Interviewer: How does a small helical binder grip a site made largely of loops, where acidic and polar groups lie among aromatic rings? The target is a DUF551 domain-containing protein from Acinetobacter.

Target sequence: MTLNEREAFWLEQLPIFKENYICLAQLDAVEFNNETGNFDALTADAIGFDLDDILEAYHSVNTGWAMWLRAKSLEKAKAQAVPEWISVEDEEPPLDEMVLICWSDSPDVQPEMDYMACDEDLNHIWVNFESDPPTHWMLFHKVPSNKESQK

Starting minibinder, 63 residues: SRAEVIEGFGRELERLYRERDVAAFEALYFRFSAFAPLSDHTPEAVRVRSDSHAMLRQLKKEQ

Predicted structure:
Amino acid sequence: MTLNEREAFWLEQLPIFKENYICLAQLDAVEFNNETGNFDALTADAIGFDLDDILEAYHSVNTGWAMWLRAKSLEKAKAQAVPEWISVEDEEPPLDEMVLICWSDSPDVQPEMDYMACDEDLNHIWVNFESDPPTHWMLFHKVPSNKESQK
Amino acid sequence: SRAEVIEGFGRELERLYRERDVAAFEALYFRFSAFAPLSDHTPEAVRVRSDSHAMLRQLKKEQ
């Protein structure tokens, strides 16, 4: 993950973390530092808190933030590892585009490839499996980027 | 002709289906698929492919 991607992730997660933090009053004792990706303690004079309370907030908020980011990073990685099949009943595939297809009642039959087309009567049909229409489809994953994948 | 060969595959696949010979059916289905791949959009190839795929799924459900 690049520095720009990491900063984008922080900016995405920061407001959600603040909204869900267990002790909202502690957030008043700290301020997020975009250069470090952590929270800095505010001065006691500026916010009227006792120094011990500020130090407690500083450690607690930063520990929570670190755990929040780790949990969200693992959640994102887990979601990317699970392919998503789309039910034809919920959403039809784009016409004239080759897609992966499968039959949910036949898990021991391998997925196939087909495309949906519009016939002369404006009916949507699967070109290669018209008499055995699939139940689910998904788009092919894009090939890797030329800059990153060709090395 | 190529069409006649494809129709012959179709008849033999249908016979094996009626006999419930799953192993023979599946072997012949893959031979047919090699002979008439998905790029073969002739009406006879599409029909035999689609019909025999439905039969294969039914045979596998019955196992």

Designer: It has to cover the rings while offering partners to the polar groups it takes away from water. The structures and outcomes here all come from computational prediction, with no binding measured.

Interviewer: The first round is S50T. In the binder's third helix, S50 rests on target F129 and hydrogen-bonds to S131 and the backbone from E130 to D132.

Designer: That is a predicted loss, and the binder can no longer be placed reliably. Threonine keeps the hydroxyl, so its extra methyl may crowd the target loop or turn the hydroxyl away from its partners.

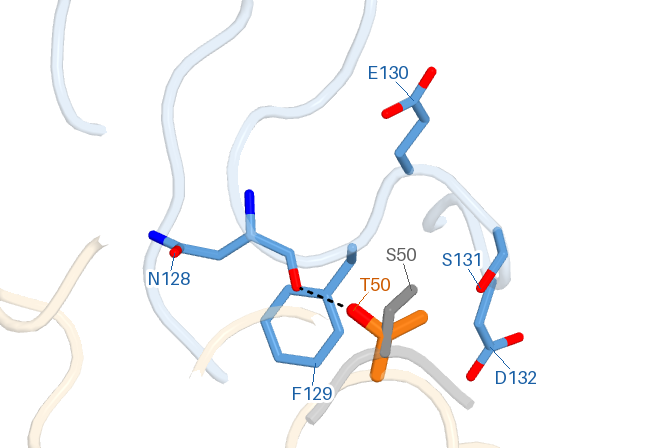
S50T beside target residues N128 to D132, with the old side chain gray, the new one orange and the target's residues blue. These views use one predicted model apiece and draw its polar contacts as dashes; the discussion ignores those that don't recur across predictions.

Interviewer: What about R49K, next door? The arginine hydrogen-bonds to target N128.

Designer: It is predicted to be harmless, but no improvement, so it is not kept. Lysine forms a salt bridge with target E112 and touches F129, while binder Y29 and V46 pick up contacts. Binder S50 loses its hold on target F129 and E130, so the changes may cancel.

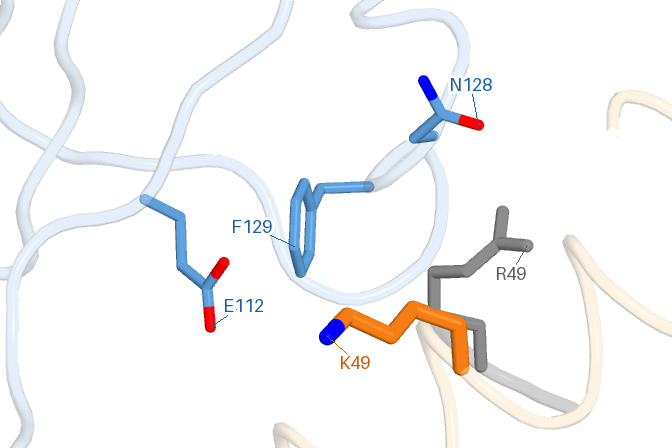
R49K with target E112, N128 and F129.

Interviewer: And V46L+R57F, on the same helix? V46 only grazes target V127 and N128. R57 lies against target W103, S106 and V109, hydrogen-bonds to S106, and forms salt bridges with D105 and D132.

Designer: This is expected to be a weaker binder, with no dependable placement. Phenylalanine cannot pair with the aspartates, a plausible cause, though the two mutations are not separated.

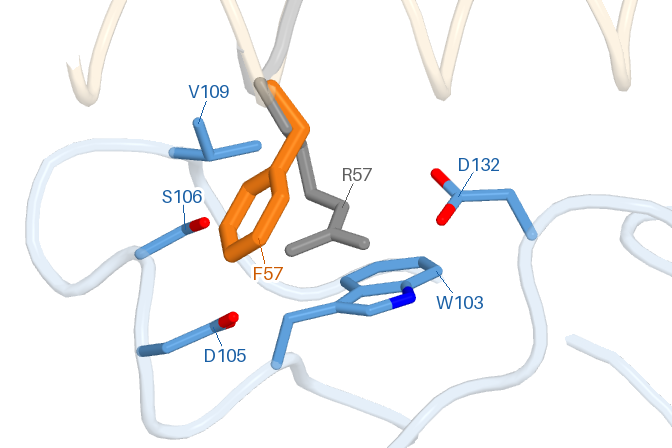
R57F laid onto the earlier design's pose, near target W103, D105 and D132.

Interviewer: S50L+H53F changes that serine along with helix-three H53, which sits against target W103 and F129 and hydrogen-bonds to D132.

Designer: The pair is predicted to be harmful, and its contacts are uncertain. Both replacements add bulk and remove hydrogen-bonding groups, so either could leave the target loop without polar partners.

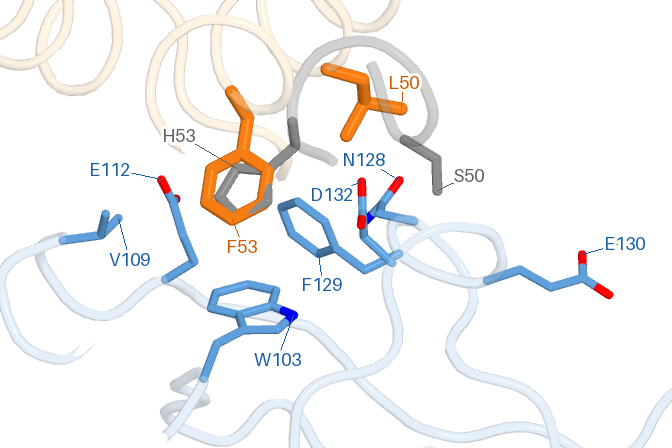
S50L+H53F near target W103, F129, E130 and D132.

Interviewer: How does R57A+K60R fare? R57 spans the two aspartates, and K60, a turn further along, touches target V109.

Designer: It gives a predicted loss, with no settled binding arrangement. An arginine at 60 apparently cannot stand in for the one at 57, although this round cannot divide the blame.

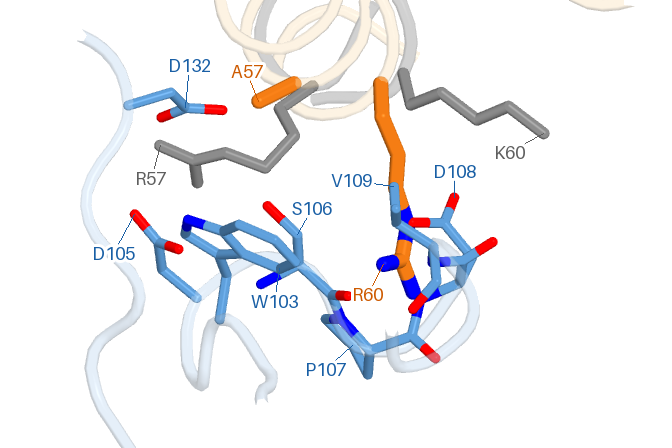
R57A+K60R laid onto the earlier design's pose, near target D105, V109 and D132.

Interviewer: Q58E is also in helix three, where the glutamine makes no consistent contact with the target.

Designer: The predicted effect is neutral, and the starting design remains the running best. Glutamate finds no steady partner either, so its charge probably lies too far from the site to matter.

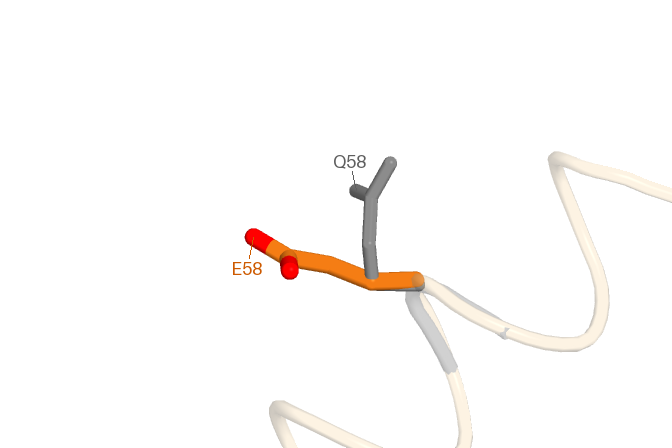
Q58E, with no target residue close enough to be drawn.

Interviewer: What does R57V do alone, replacing the arginine that links target D105 and D132?

Designer: It is predicted to be harmful, leaving the binder's position unclear. Valine offers some hydrophobic surface, but presumably lacks both the reach and the charge that this acidic patch calls for.

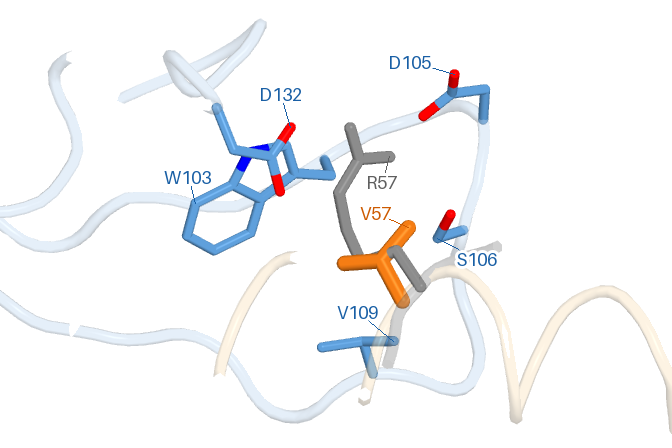
R57V with target W103, D105, S106, V109 and D132.

Interviewer: And H53I, where the histidine meets target W103, F129 and D132?

Designer: A weaker binder is expected, and no trustworthy complex emerges. Isoleucine has neither a flat ring to lay against the aromatics nor a nitrogen to bond with D132, and either lack could matter.

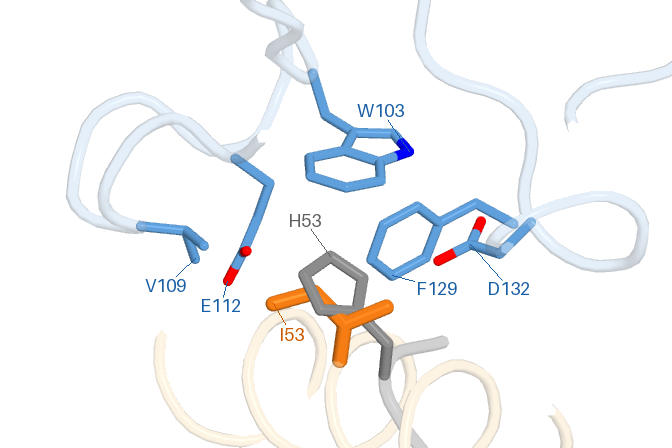
H53I near target W103, F129 and D132.

Interviewer: H41Q lies in the binder loop before helix three. That histidine just brushes target Y115 and N128.

Designer: This is a large predicted gain, and it becomes the running best. Q41 hydrogen-bonds to target N128. Binder R49 now also packs against N128, and L38 reaches target M98, while S50 gives up its bond to the D132 backbone. The flexible amide probably meets N128 more easily than the ring could, helping to seat the loop.

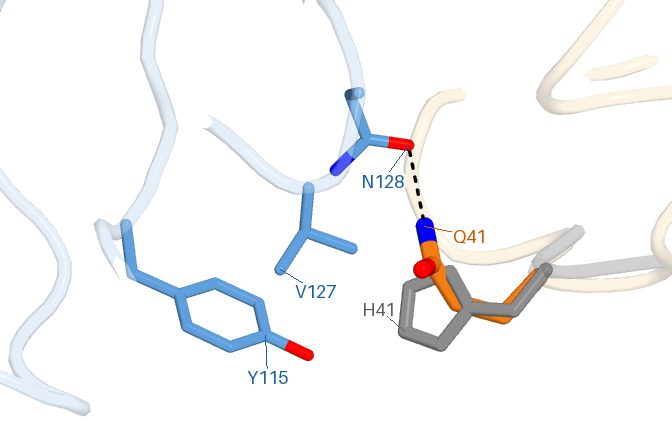
H41Q with target Y115, V127 and N128.

Interviewer: With H41Q carried forward, what about D51Q+H53R? In helix three, D51 hydrogen-bonds to target S131, and H53 still contacts W103, F129 and D132.

Designer: The result is expected to be a much weaker binder than the running best, without a reliable docking position. Arginine may be too long for the histidine's place, but disturbing the S131 bond could contribute.

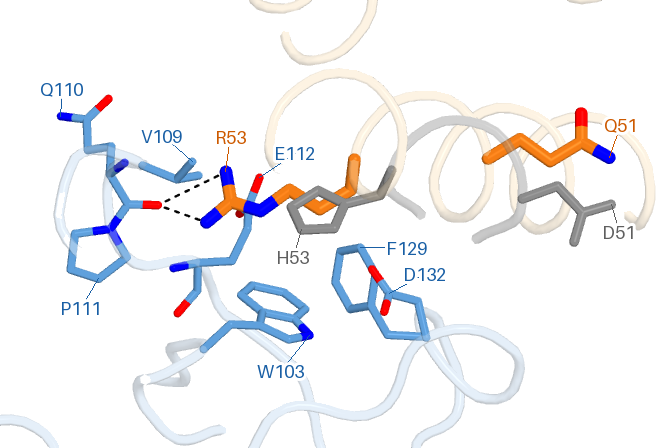
D51Q+H53R near target W103, E112, F129 and D132.

Interviewer: Then R49Q+K61R. R49 packs and bonds with target N128, and K61, near the helix end, forms a salt bridge with target D105.

Designer: Together they bring a large predicted loss, and the interface becomes uncertain. Glutamine shortens one side chain and removes its charge, while arginine reshapes the other. Neither is isolated, so the cause stays open.

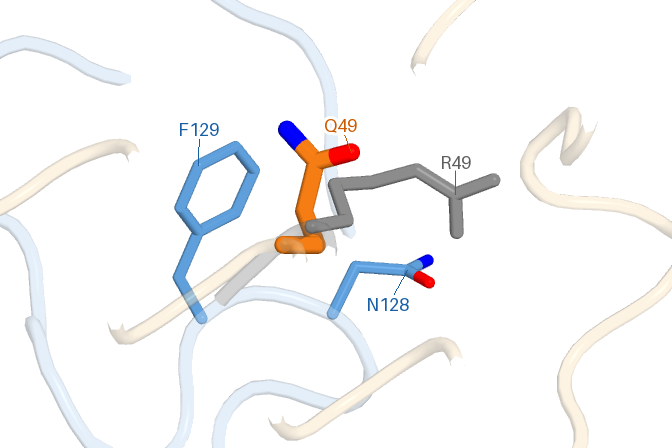
R49Q with target N128 and F129.

Interviewer: What happens with L38A? In the running best, this loop leucine nestles against target M98, M113 and N128.

Designer: It is predicted to be very harmful, with no clear placement of the binder. Methionines make good hydrophobic partners for leucine, and alanine is probably too short to reach them.

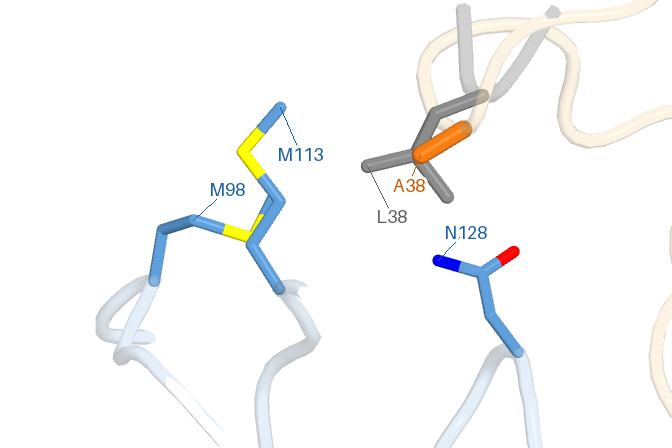
L38A with target M98, M113 and N128.

Interviewer: And H53R by itself, at the contact with target W103, F129 and D132?

Designer: A large predicted loss follows, again without a dependable complex. So this mutation is enough to do damage without D51Q. A positive charge might seem suited to D132, but fit appears to matter more here.

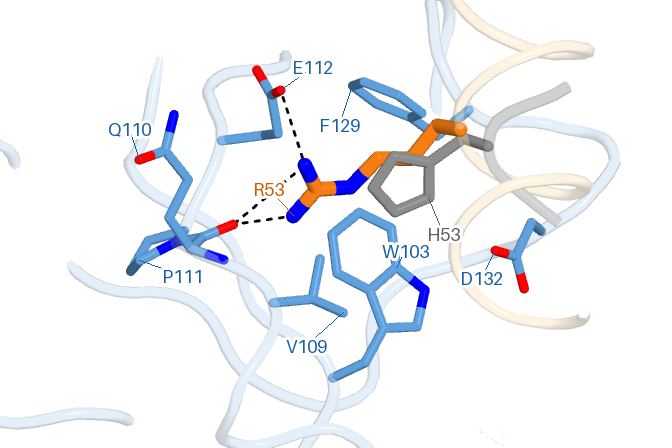
H53R near target W103, E112, F129 and D132.

Interviewer: Q41N+H53M changes that same histidine and the glutamine bonded to target N128.

Designer: That design is expected to be a far weaker binder, and its contacts cannot be trusted. Asparagine may fall short of N128, and methionine cannot donate a hydrogen bond to D132. Either or both could be responsible.

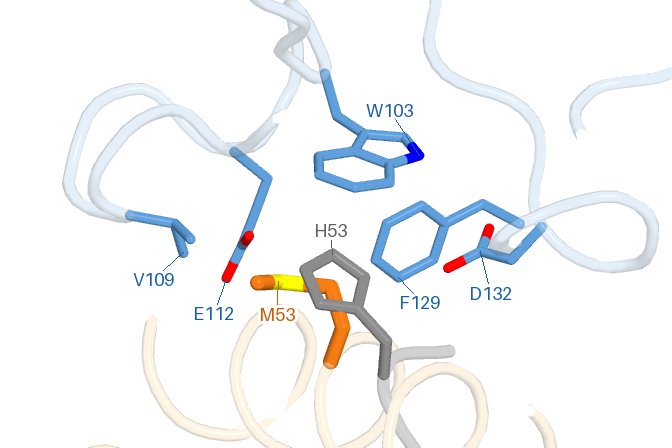
H53M near target W103, F129 and D132.

Interviewer: How about F30D+V46R? F30, in helix two, has no steady target contact, and V46 only skims target V127 and N128.

Designer: The pair is predicted to be helpful, and both join H41Q in the running best. R46 hydrogen-bonds to target Y115 and lies against V127, while D30 has no regular partner. Binder K60 gains packing on target V109, and L38 loses M98. Arginine's longer reach is a tempting explanation, but neither mutation appears alone to earn the credit.

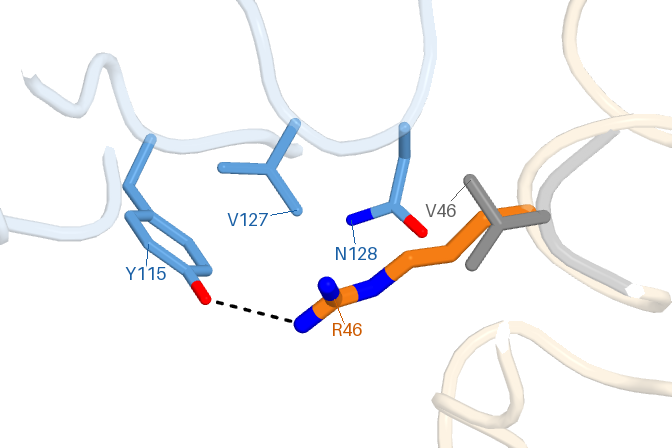
V46R with target Y115, V127 and N128.

Interviewer: On that background, what does R57A do? The arginine still pairs with target D105 and D132 and covers W103, S106 and V109.

Designer: It causes a large predicted loss, and the binder has no well-defined seat. As with valine, the likely reason is that salt bridges, hydrogen bonding and extended packing disappear together.

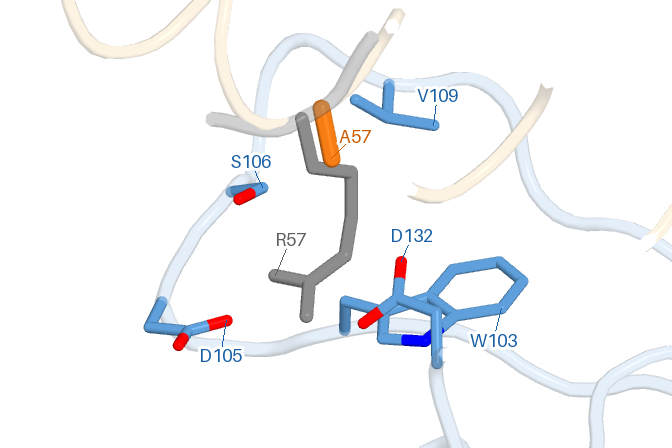
R57A with target W103, D105, S106, V109 and D132.

Interviewer: And S50W? The serine now touches target F129 and bonds to S131 and the backbone of E130 and S131.

Designer: It is predicted to be severely harmful, with no credible arrangement of the complex. Tryptophan probably cannot fit so near the target backbone, consistent with even threonine faring poorly.

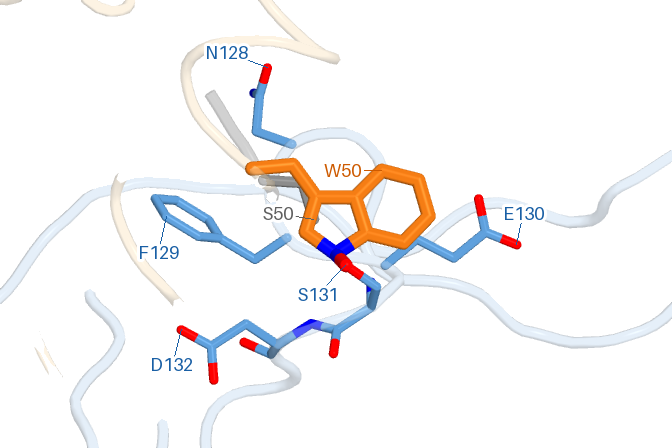
S50W beside target residues N128 to D132.

Interviewer: What of H53S, replacing the ring that touches target W103 and F129 and bonds to D132?

Designer: A much weaker binder is expected. Serine keeps the F129 contact and the D132 hydrogen bond, and binder L38 regains target M98, but position 53 no longer touches W103. This suggests that the hydrogen bond is insufficient without the ring's packing.

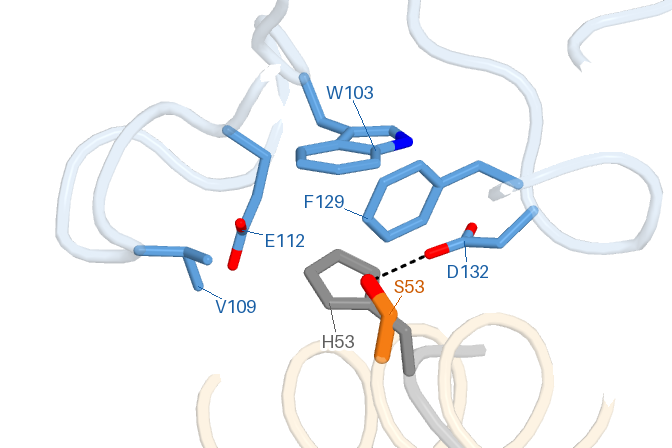
H53S near target W103, F129 and D132.

Interviewer: Which design comes out best overall?

Designer: The one carrying F30D+H41Q+V46R. It is expected to be a much stronger binder than the start, and its interface is predicted with confidence.

Final sequence: SRAEVIEGFGRELERLYRERDVAAFEALYDRFSAFAPLSDQTPEARRVRSDSHAMLRQLKKEQ

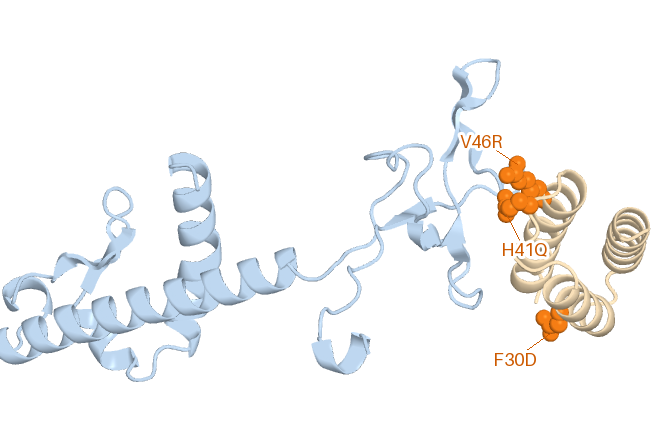
The whole final complex, with the target pale blue, the binder pale orange and the side chains of F30D+H41Q+V46R as orange spheres.

Interviewer: So what does this target want from a binder?

Designer: The predictions favor three closely matched side chains on helix three. They are a small serine at 50 to bond with the target loop's backbone, a histidine at 53 to combine aromatic packing with a bond to target D132, and an arginine at 57 to span target D105 and D132. Binder R49, D51 and K61 add polar contacts around them, though their individual worth is less clear.

In the binder loop, the predictions favor a hydrophobic leucine at 38 and a glutamine at 41 that reaches target N128. Arginine at 46 extends the interface to target Y115, with its predicted benefit seen only alongside D30.

They argue against adding bulk at 50, trimming 38 to alanine, or making 57 short and uncharged. At 53, hydrophobic, long charged and small polar replacements are all disfavored, probably because this spot needs shape and hydrogen bonding from the same side chain.